A protein surface that mixes acidic, basic and nonpolar side chains poses an awkward problem for a binder, which must compensate each charge it draws out of water while fitting the groups in between. The site considered here, a largely helical face of a DUF6471 domain-containing protein from Pseudomonadota, was of this kind, and the binder was an antibody Fv. Nothing was assayed: all structures and effects on binding were computed predictions.

Target sequence: MALDLEEWQKGASKMLKAELLDNDCSYKELSRKLERIGVKYDYRALANRINRGTFSAAFLLQCLVALGVRRLDVPEALIYHFKEQQ

Starting Fv: VH: QVHLVQSGAEVKEPGSSVTVSCKASGGTFSDYGFSWVRQAPGQGLEWMGGIIPRRGRTTSAQRFQGRVTFTADESTTTVYMDLSSLRSDDTAVYYCARAGIIIDGLDFLYSLGILGSWGQGTLVTVSS VL: EIVMTQSPATLSLSSGERATLSCRASRSIEDDLAWYQQKPGQAPRLLIYDASSRATGFSARFAGSGSGTEFTLTISSLQSEDSAIYYCQQYLEKSPLTFGQGTKVEIK

Modelled complex:
């Protein structure tokens, strides 16, 4: 079974939220970290964008650099979903 | 809307240990951080520490380090606080709280900080 | 550790009056400040977050203000159901999170 776009977007959202949780980082704190690397982003706008999961790869890179994250894993649920279909 | 239900009141001897459980319902358990806050009779609120169930990451206030352990069981959506070497000044109501809030349908959740949902509290009495 | 100091300890007012509660941080916490309401025999309930944003379910009579080290909770037109203890809490520094000692609001 293919996942629709909304399911992919939810996966992207959960992936970035997991990194925030692992770094004990709120959206407000992420906004502060982004500003320190020259990216101005209101924290309510961050919350909206991350919750929707429609963010660009460039935005994702900005967030990972701001968090100091060097490695990002694809969510296990997405990987296992397609293994069951094969 | 998260609902947190804690285990019942306990009476303990000095030097013993206590486990307080906090079952979460409503919402996704592993997406949230949980804090433990206690309140001695007639006193204010004191943060003890917390847990992020997703990877089992814990933190504790320095005054409780070595005596407190936080755990989580995702299959039962329950977080636990274990406090050892009890003494009379540990008599308090122990609260669990889930961090985060929802604003305009958006999830403002992170590990610790804003304690948006609270359990009913568990009285632990340490006899003197 | 960031120490939170509340004043006054007790505030006794008549129904309809304006209550003003103060909270001071030992160093700047920017606007990382929450207020909680706790009624007797109940758990605390989140009232204000980010210094001035009101939680869902609280009347516009509750207003938070301040930044840095000095914060205020104002209750306009005090009602009998507002009788409670109010705690401020900082979350800039997370180990430990710290609360003020509380301000008890009473209706005469």
């Amino acid at each position: 079974m293919a996942l629709d776009l909304e399911e992919w977007q939810k996966g992207a959202s959960k992936m970035l939220k997991a990194e925030l949780l692992d770094n004990d980082c709120s959206y407000k704190e992420l906004s502060r970290k982004l500003e320190r690397i020259g990216v101005k982003y209101d924290y309510r706008a961050l919350a909206n964008r991350i919750n929707r999961g429609t963010f660009s790869a460039a935005f994702l890179l900005q967030c990972l650099v701001a968090l100091g994250v060097r490695r990002l894993d694809v969510p296990e649920a997405l990987i296992y979903h397609f293994k069951e279909q094969q | 809307q998260v609902h947190l239900v804690q285990s019942g009141a306990e009476v303990k001897e000095p030097g013993s240990s206590v486990t307080v459980s906090c079952k979460a319902s409503g919402g996704t358990f592993s997406d949230y951080g949980f804090s433990w806050v206690r309140q001695a009779p007639g006193q204010g609120l004191e943060w003890m520490g917390g847990i992020i169930p997703r990877r089992g990451r814990t933190t504790s206030a320095q005054r409780f380090q070595g005596r407190v352990t936080f755990t989580a069981d995702e299959s039962t959506t329950t977080v636990y606080m274990d406090l050892s070497s009890l003494r009379s000044d540990d008599t308090a109501v122990y609260y669990c709280a889930r961090a985060g809030i929802i604003i305009d349908g958006l999830d403002f959740l992170y590990s610790l900080g804003i304690l948006g949902s609270w359990g009913q509290g568990t009285l632990v009495t340490v006899s003197s | 550790e960031i120490v939170m100091t509340q004043s006054p300890a007790t505030l006794s007012l008549s129904s309809g009056e304006r209550a003003t509660l103060s909270c001071r941080a030992s160093r700047s916490i920017e606007d990382d400040l929450a207020w909680y309401q706790q009624k007797p025999g109940q758990a605390p309930r989140l009232l204000i977050y980010d210094a001035s944003s009101r939680a869902t379910g609280f009347s516009a009579r509750f207003a938070g203000s301040g930044s840095g080290t000095e914060f205020t909770l104002t209750i306009s037109s005090l009602q009998s159901e507002d009788s409670a203890i109010y705690y401020c809490q900082q979350y800039l520094e997370k180990s430990p999170l710290t609360f003020g000692q509380g301000t008890k609001v009473e209706i005469k």

Residues are numbered sequentially along each chain. Binder residues carry the prefix HC (heavy chain) or LC (light chain), and unprefixed residues belong to the target. Each mutant was made from, and compared with, the best design so far, termed the incumbent.

## Mutant 1

HC I52F/LC E30Q replaced an isoleucine resting on Leu21 and a glutamate salt-bridged to Arg32. All told, the mutant was predicted to bind about as well as the start, which remained the incumbent. The phenylalanine still lay against Leu21 and the glutamine hydrogen-bonded to Arg32, so each apparently stood in adequately for its predecessor.

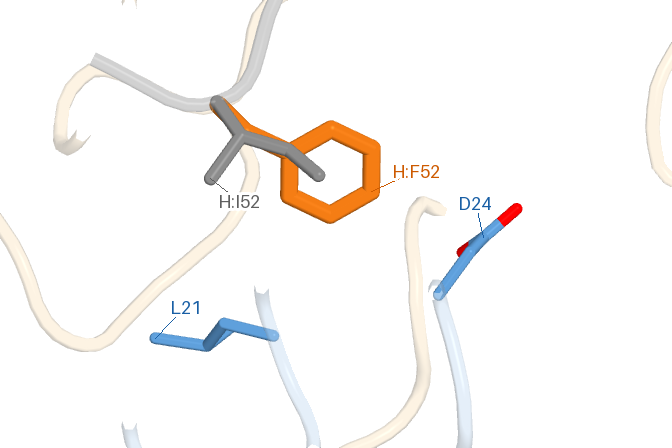
HC I52F beside Leu21 and Asp24, with the old side chain gray, the new one orange and target residues blue. Here and below, any dashes link polar atoms that lie close in one sampled model; only those that persist from model to model count as bonds in the text.

## Mutant 2

HC F108Y/S111E altered a phenylalanine packed against Tyr43, Arg44 and Ala47, and a serine hydrogen-bonded to Asp24. With these modifications, predicted affinity fell. The tyrosine kept only Ala47, and the glutamate gave up Asp24 to graze Ser26, Tyr27 and Lys28. Either poorer ring packing or the lost hydrogen bond could have been responsible.

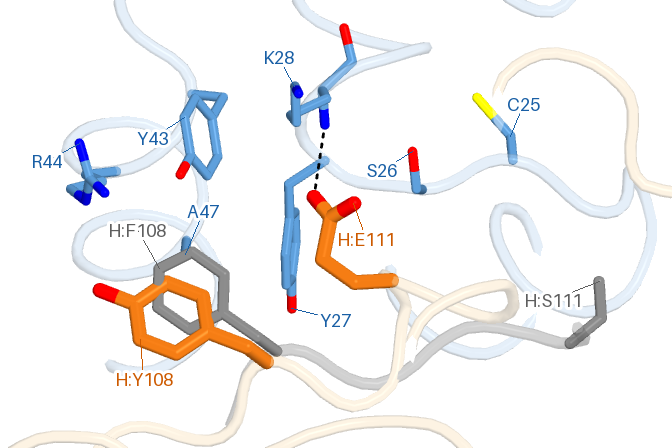
HC F108Y/S111E with Cys25, Ser26, Tyr27, Lys28, Tyr43, Arg44 and Ala47.

## Mutant 3

HC Y110F/LC D32Y removed the hydroxyl from a tyrosine lying on Ser26 and replaced an aspartate paired with Lys28 and Arg32. In brief, the prediction was far worse. The model could not place the binder reliably, leaving new contacts unknown. Exchanging a small carboxylate for a bulky neutral ring beside two cations was a plausible cause.

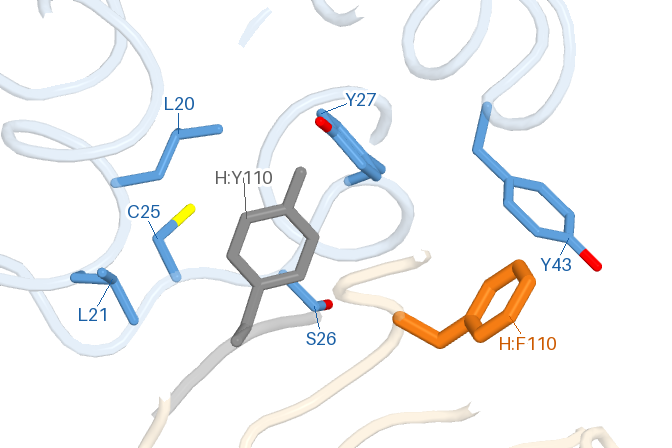
HC Y110F, overlaid on the incumbent's pose, near Leu21, Ser26, Tyr27 and Tyr43.

## Mutant 4

HC R57H/L109P changed an arginine hydrogen-bonded to the Asp22 backbone and a CDR-H3 leucine with no persistent target contact. When both swaps were made, predicted binding went up, and the mutant became the incumbent. The histidine made no lasting contact and the proline only brushed Ser26 and Tyr27. Nearby, HC Leu106 gained packing on Asn51 and HC Phe108 on Tyr27, while HC Asp107 lost its bonds to Lys17 and Asn51. Proline restricts the backbone and may have settled the loop into a better-packed shape, although neither swap was tested alone.

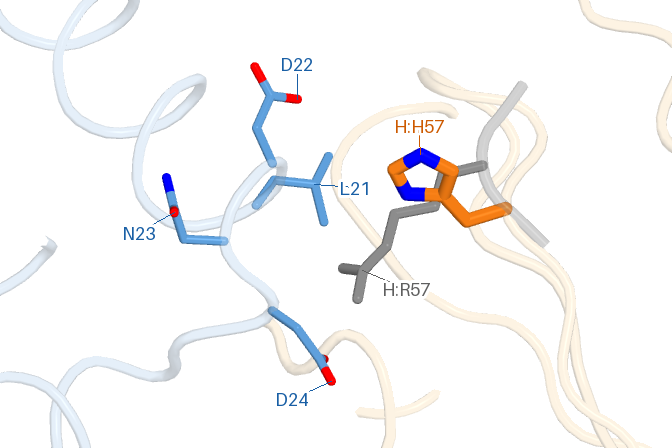
HC R57H beside Leu21, Asp22, Asn23 and Asp24.

## Mutant 5

HC H57Q/LC D32T exchanged the unengaged histidine and the aspartate bridging Lys28 and Arg32. The pair was a loser for predicted binding, by a wide margin. No dependable binding geometry emerged. Since the histidine had no steady contact to lose, suspicion fell on the missing carboxylate, here removed without adding a bulky ring.

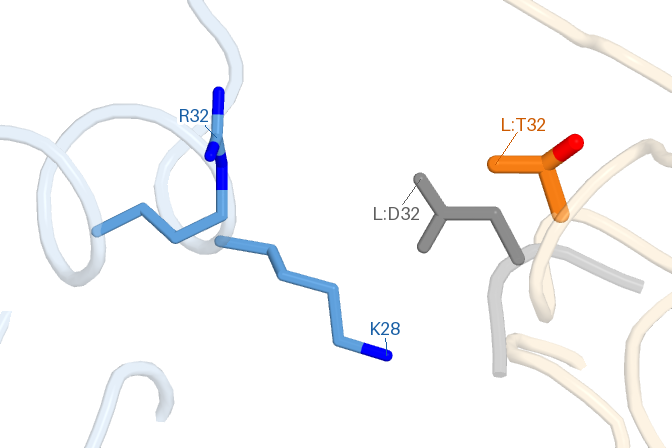
LC D32T with Lys28 and Arg32.

## Mutant 6

HC Y110F/L112D altered the tyrosine on Ser26 and a leucine that scarcely reached Asp24. The prediction placed this mutant below the incumbent. The phenylalanine packed against Lys17, Leu21 and Tyr27, and the aspartate hydrogen-bonded to Ser26. These added contacts did not explain the decline, although dehydrating the new carboxylate may have carried a cost.

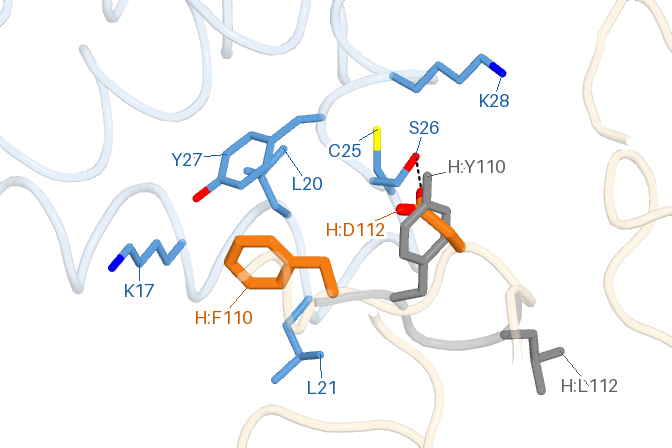
HC Y110F/L112D among Lys17, Leu21, Ser26 and Tyr27.

## Mutant 7

HC D107L/Y110N replaced an aspartate now only skimming Tyr27, together with the tyrosine on Ser26. Overall, the mutant was expected to bind much more weakly. Its position on the target was uncertain, so contacts offered no explanation. Losing the aromatic ring or making a polar loop position hydrophobic might each have disturbed CDR-H3.

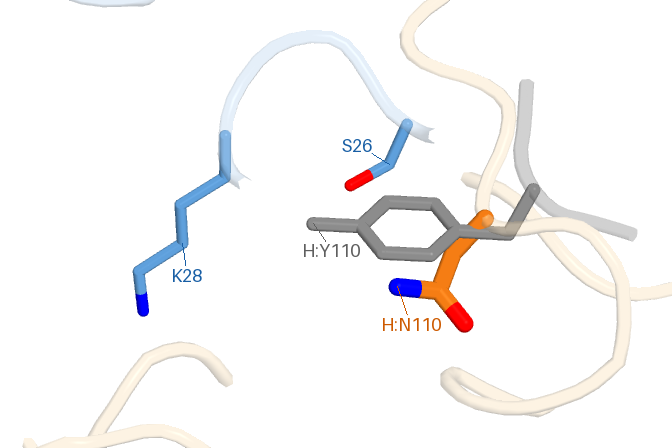
HC Y110N near Ser26 and Lys28.

## Mutant 8

HC D31E/I52R changed two neighbours of Leu21, an aspartate at the edge of contact and an isoleucine packed against it. Through these swaps modelled affinity rose, and both were carried forward. The longer glutamate packed on Leu21, while the arginine hydrogen-bonded to the Leu21 backbone and formed a salt bridge with Asp24. Greater reach and a cation facing the acidic patch were both reasonable sources of the gain.

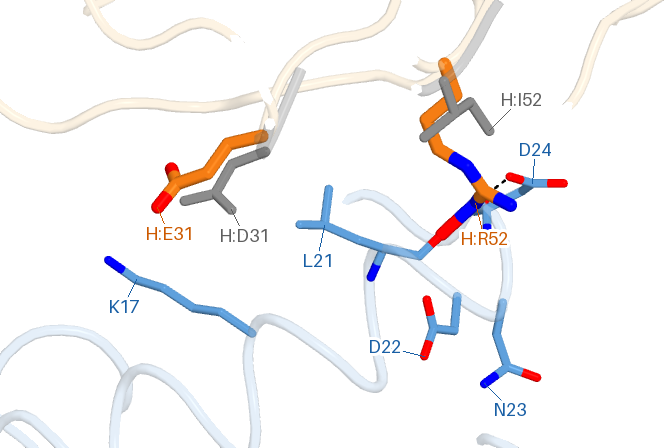
HC D31E/I52R with Lys17, Leu21, Asp22 and Asp24.

## Mutant 9

HC R55H/H57R replaced an arginine salt-bridged to Asp22 and returned the unengaged histidine to its original arginine. In a word, the prediction was better, and this mutant became the incumbent. HC His55 hydrogen-bonded to Asp24, while HC Arg57 recovered its bond to the Asp22 backbone and added a salt bridge to Asp24. The composition of CDR-H2 was unchanged, suggesting that the benefit lay in arranging its donors around Asp24.

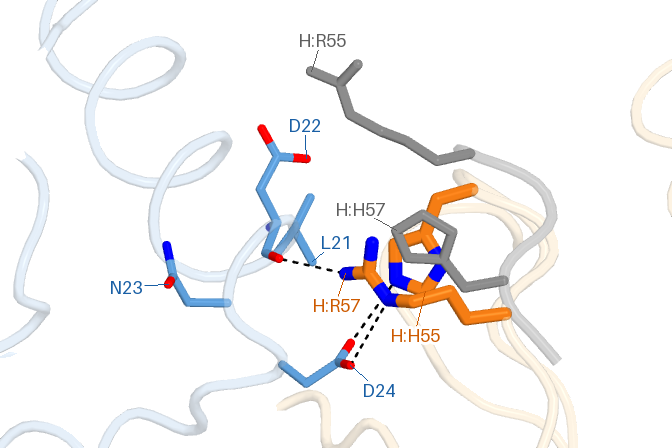
HC R55H/H57R beside Leu21, Asp22, Asn23 and Asp24.

## Mutant 10

HC H55I/P109Y removed the histidine bonded to Asp24 and the proline bordering Ser26 and Tyr27. Once these swaps were made, computed binding dropped sharply. The isoleucine rested on Asp22, the tyrosine found no stable partner, and HC Tyr110 and HC Ser111 lost their packing. A missing hydrogen bond and a rearranged CDR-H3 may both have contributed.

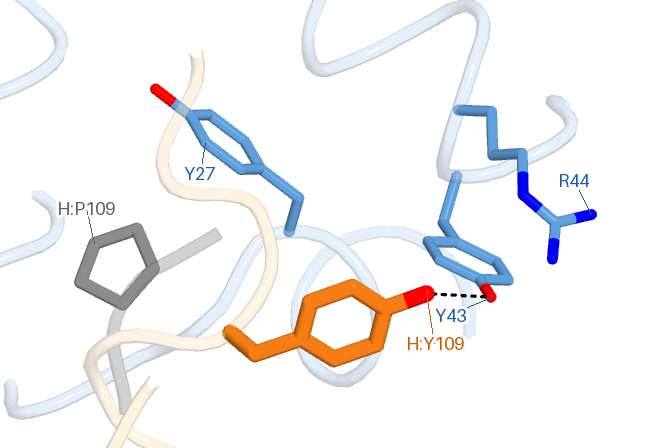
HC P109Y with Tyr27, Tyr43 and Arg44.

## Mutant 11

HC P109L/Y110Q restored leucine in place of that lightly contacting proline and replaced the tyrosine on Ser26. The combination was a heavy loser in predicted binding. The leucine packed on Lys17, Leu20 and Tyr27 and made a backbone hydrogen bond with Tyr27, and the glutamine met Tyr43. However, HC Phe108 lost Tyr27 and Tyr43, and HC His55 lost Asp24, so the new contacts probably displaced more valuable ones.

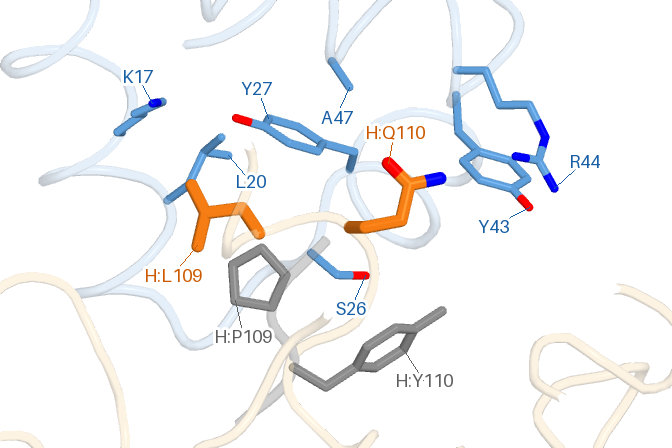
HC P109L/Y110Q among Lys17, Leu20, Ser26, Tyr27 and Tyr43.

## Mutant 12

HC F108N/LC D31Y replaced the phenylalanine seated among Tyr27, Tyr43, Arg44 and Ala47, and an aspartate paired with Lys28 and Arg32. The calculation put this mutant far below the incumbent. It yielded no trustworthy complex. A broad nonpolar contact and a charge partner had been removed together, and either loss might have sufficed.

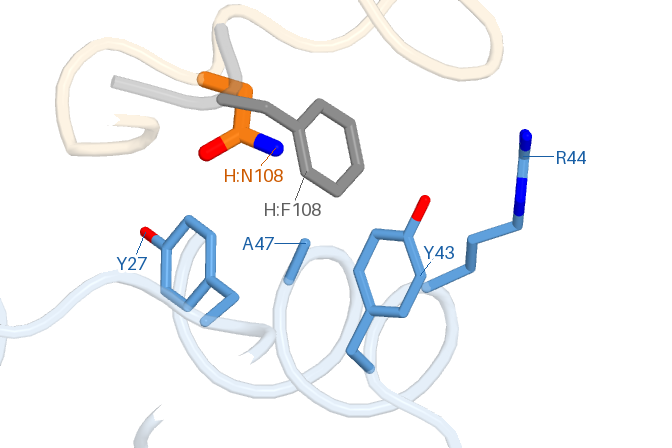
HC F108N with Tyr27, Tyr43, Arg44 and Ala47.

## Mutant 13

HC E31R/LC D32N reversed the charge of the glutamate on Leu21 and neutralized an aspartate bridging Lys28 and Arg32. Taken together, the swaps were predicted to weaken binding greatly. The arginine lay close to Lys17, and the asparagine kept just a hydrogen bond to Lys28. Repulsion between cations and the loss of salt bridges were both likely penalties, since an amide mimics the shape of aspartate but lacks its charge.

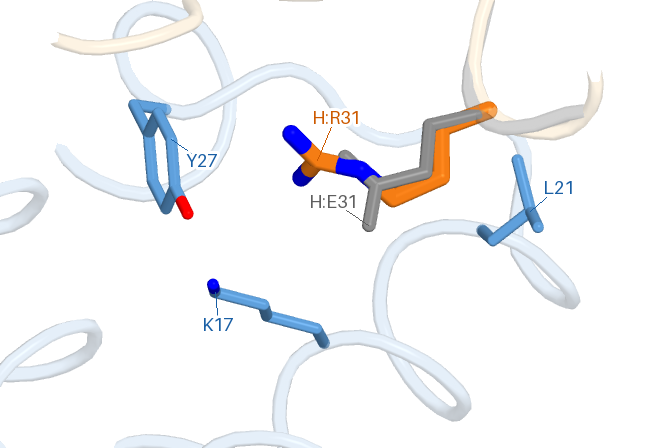
HC E31R near Lys17, Leu21 and Tyr27.

## Mutant 14

HC F108S/Y110G removed two CDR-H3 rings, one contacting Tyr27, Tyr43, Arg44 and Ala47, the other Ser26. With the binder so modified, expected affinity fell steeply. The serine retained only Tyr27 and the glycine hardly reached Cys25, while HC His55 and HC Arg57 lost their bonds to Asp24. Such small residues presumably could not cover the surface that the rings had occupied.

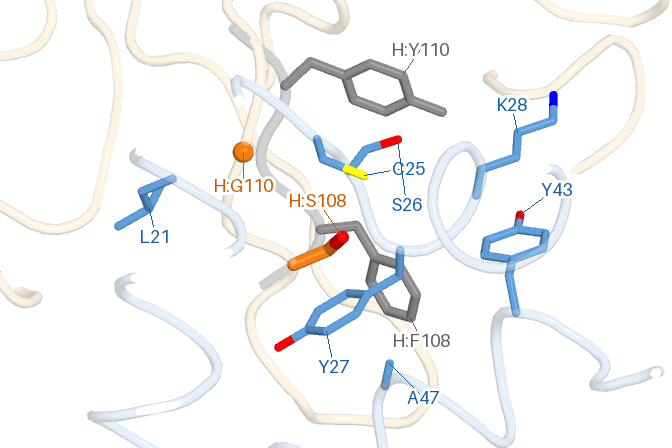
HC F108S/Y110G with Cys25, Ser26, Tyr27, Tyr43 and Ala47.

## Mutant 15

HC R52Y/L106N changed the arginine engaging Asp24 and the Leu21 backbone, and a leucine lying across Ala47, Asn48 and Asn51. Put briefly, the computed result was much worse. The tyrosine hydrogen-bonded to Asp24, but HC His55 and HC Arg57 lost their bonds to it, and the asparagine merely grazed Asn48. Weakened charge pairing and lost nonpolar packing were both credible causes.

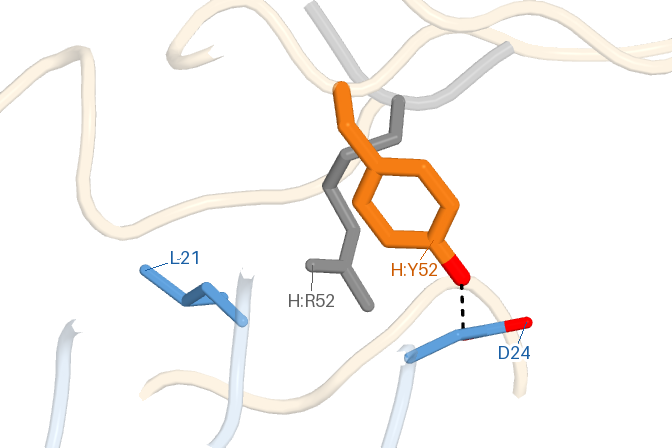
HC R52Y beside Leu21 and Asp24.

## Mutant 16

HC Y110Q/LC D50N replaced the tyrosine on Ser26 and an aspartate that paired with Lys28 and hydrogen-bonded to Tyr43. With both swaps in place, predicted binding went down. The glutamine still lay on Ser26, whereas the asparagine exchanged the Lys28 salt bridge for a hydrogen bond and left Tyr43. The lost charge may have mattered, although heavy-chain contacts with Leu21 and Asp24 also disappeared.

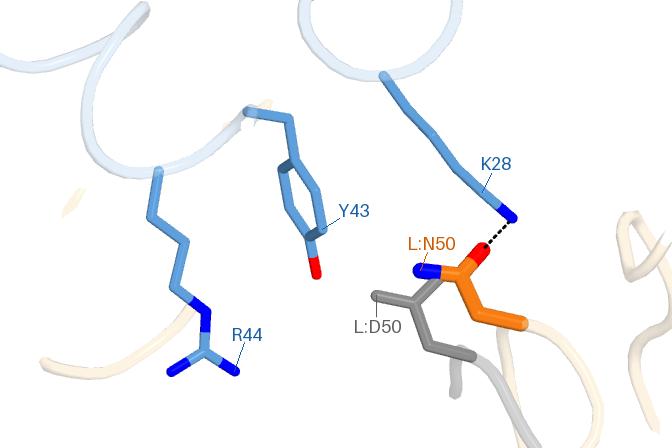
LC D50N with Lys28, Tyr43 and Arg44.

## Mutant 17

HC S111V/LC Y49W altered a serine packed against Asp24 and a framework tyrosine at the fringe of Tyr43 and Arg44. In predicted binding, the pair lost decisively. The valine left Asp24 and only brushed Ser26, the tryptophan remained peripheral, and HC Arg52 lost its bond to the Leu21 backbone. Crowding was possible, but these modest changes did not account for so large an effect.

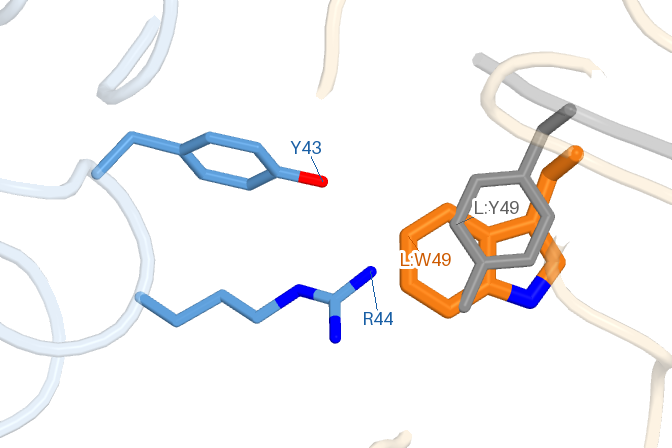
LC Y49W near Tyr43 and Arg44.

## Mutant 18

LC D50K/K94D reversed two charges, those of the aspartate engaging Lys28 and Tyr43 and of a lysine salt-bridged to Glu29. The model ranked the mutant far beneath the incumbent. No reliable docked arrangement was found. Net charge was conserved, but each new residue would have faced a like charge in the former pose, suggesting that local complementarity was what counted.

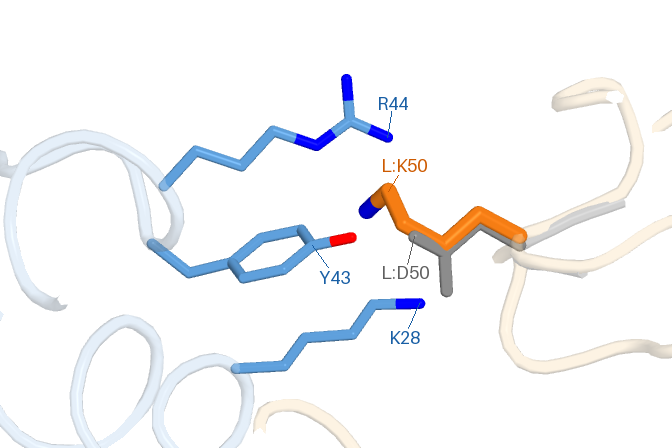
LC D50K, overlaid on the incumbent's pose, with Lys28, Tyr43 and Arg44.

## The resulting design

The best design was mutant 9, which differed from the start by HC D31E/I52R/R55H/L109P, HC Arg57 having been swapped out and then restored. It was predicted to bind far better than the starting Fv, through a confidently modelled interface.

Final Fv: VH: QVHLVQSGAEVKEPGSSVTVSCKASGGTFSEYGFSWVRQAPGQGLEWMGGIRPRHGRTTSAQRFQGRVTFTADESTTTVYMDLSSLRSDDTAVYYCARAGIIIDGLDFPYSLGILGSWGQGTLVTVSS VL: EIVMTQSPATLSLSSGERATLSCRASRSIEDDLAWYQQKPGQAPRLLIYDASSRATGFSARFAGSGSGTEFTLTISSLQSEDSAIYYCQQYLEKSPLTFGQGTKVEIK

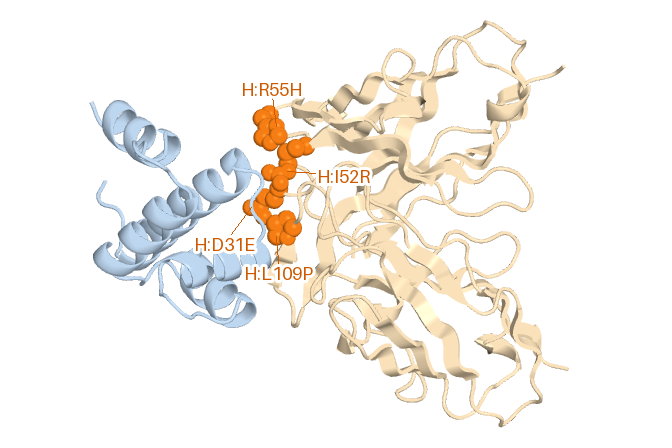
The final complex, with the target pale blue, the binder pale orange and side chains differing from the start as orange spheres.

Because swaps always came in pairs, preferences at single positions remained inferences. Opposite Asp22 and Asp24, the predictions favored cations and hydrogen-bond donors, supplied by HC Arg52, HC Arg54, HC His55 and HC Arg57, with HC Glu31 reaching the adjacent Leu21. Opposite Lys28 and Arg32 they favored the carboxylates of LC Asp31, LC Asp32 and LC Asp50, with LC Lys94 answering Glu29. Every mutant lacking LC Asp32 fared far worse, whereas LC Glu30 appeared to tolerate an amide.

In CDR-H3, the predictions favored nonpolar packing, with HC Phe108 against Tyr27, Tyr43, Arg44 and Ala47, and HC Leu106 against Ala47, Asn48 and Asn51. These were accompanied by HC Pro109, the aromatic HC Tyr110 and the small HC Ser111. Disfavored designs included those that neutralized or reversed the light-chain aspartates, placed a cation beside Lys17, replaced the proline, or made the packing residues of CDR-H3 smaller or more polar.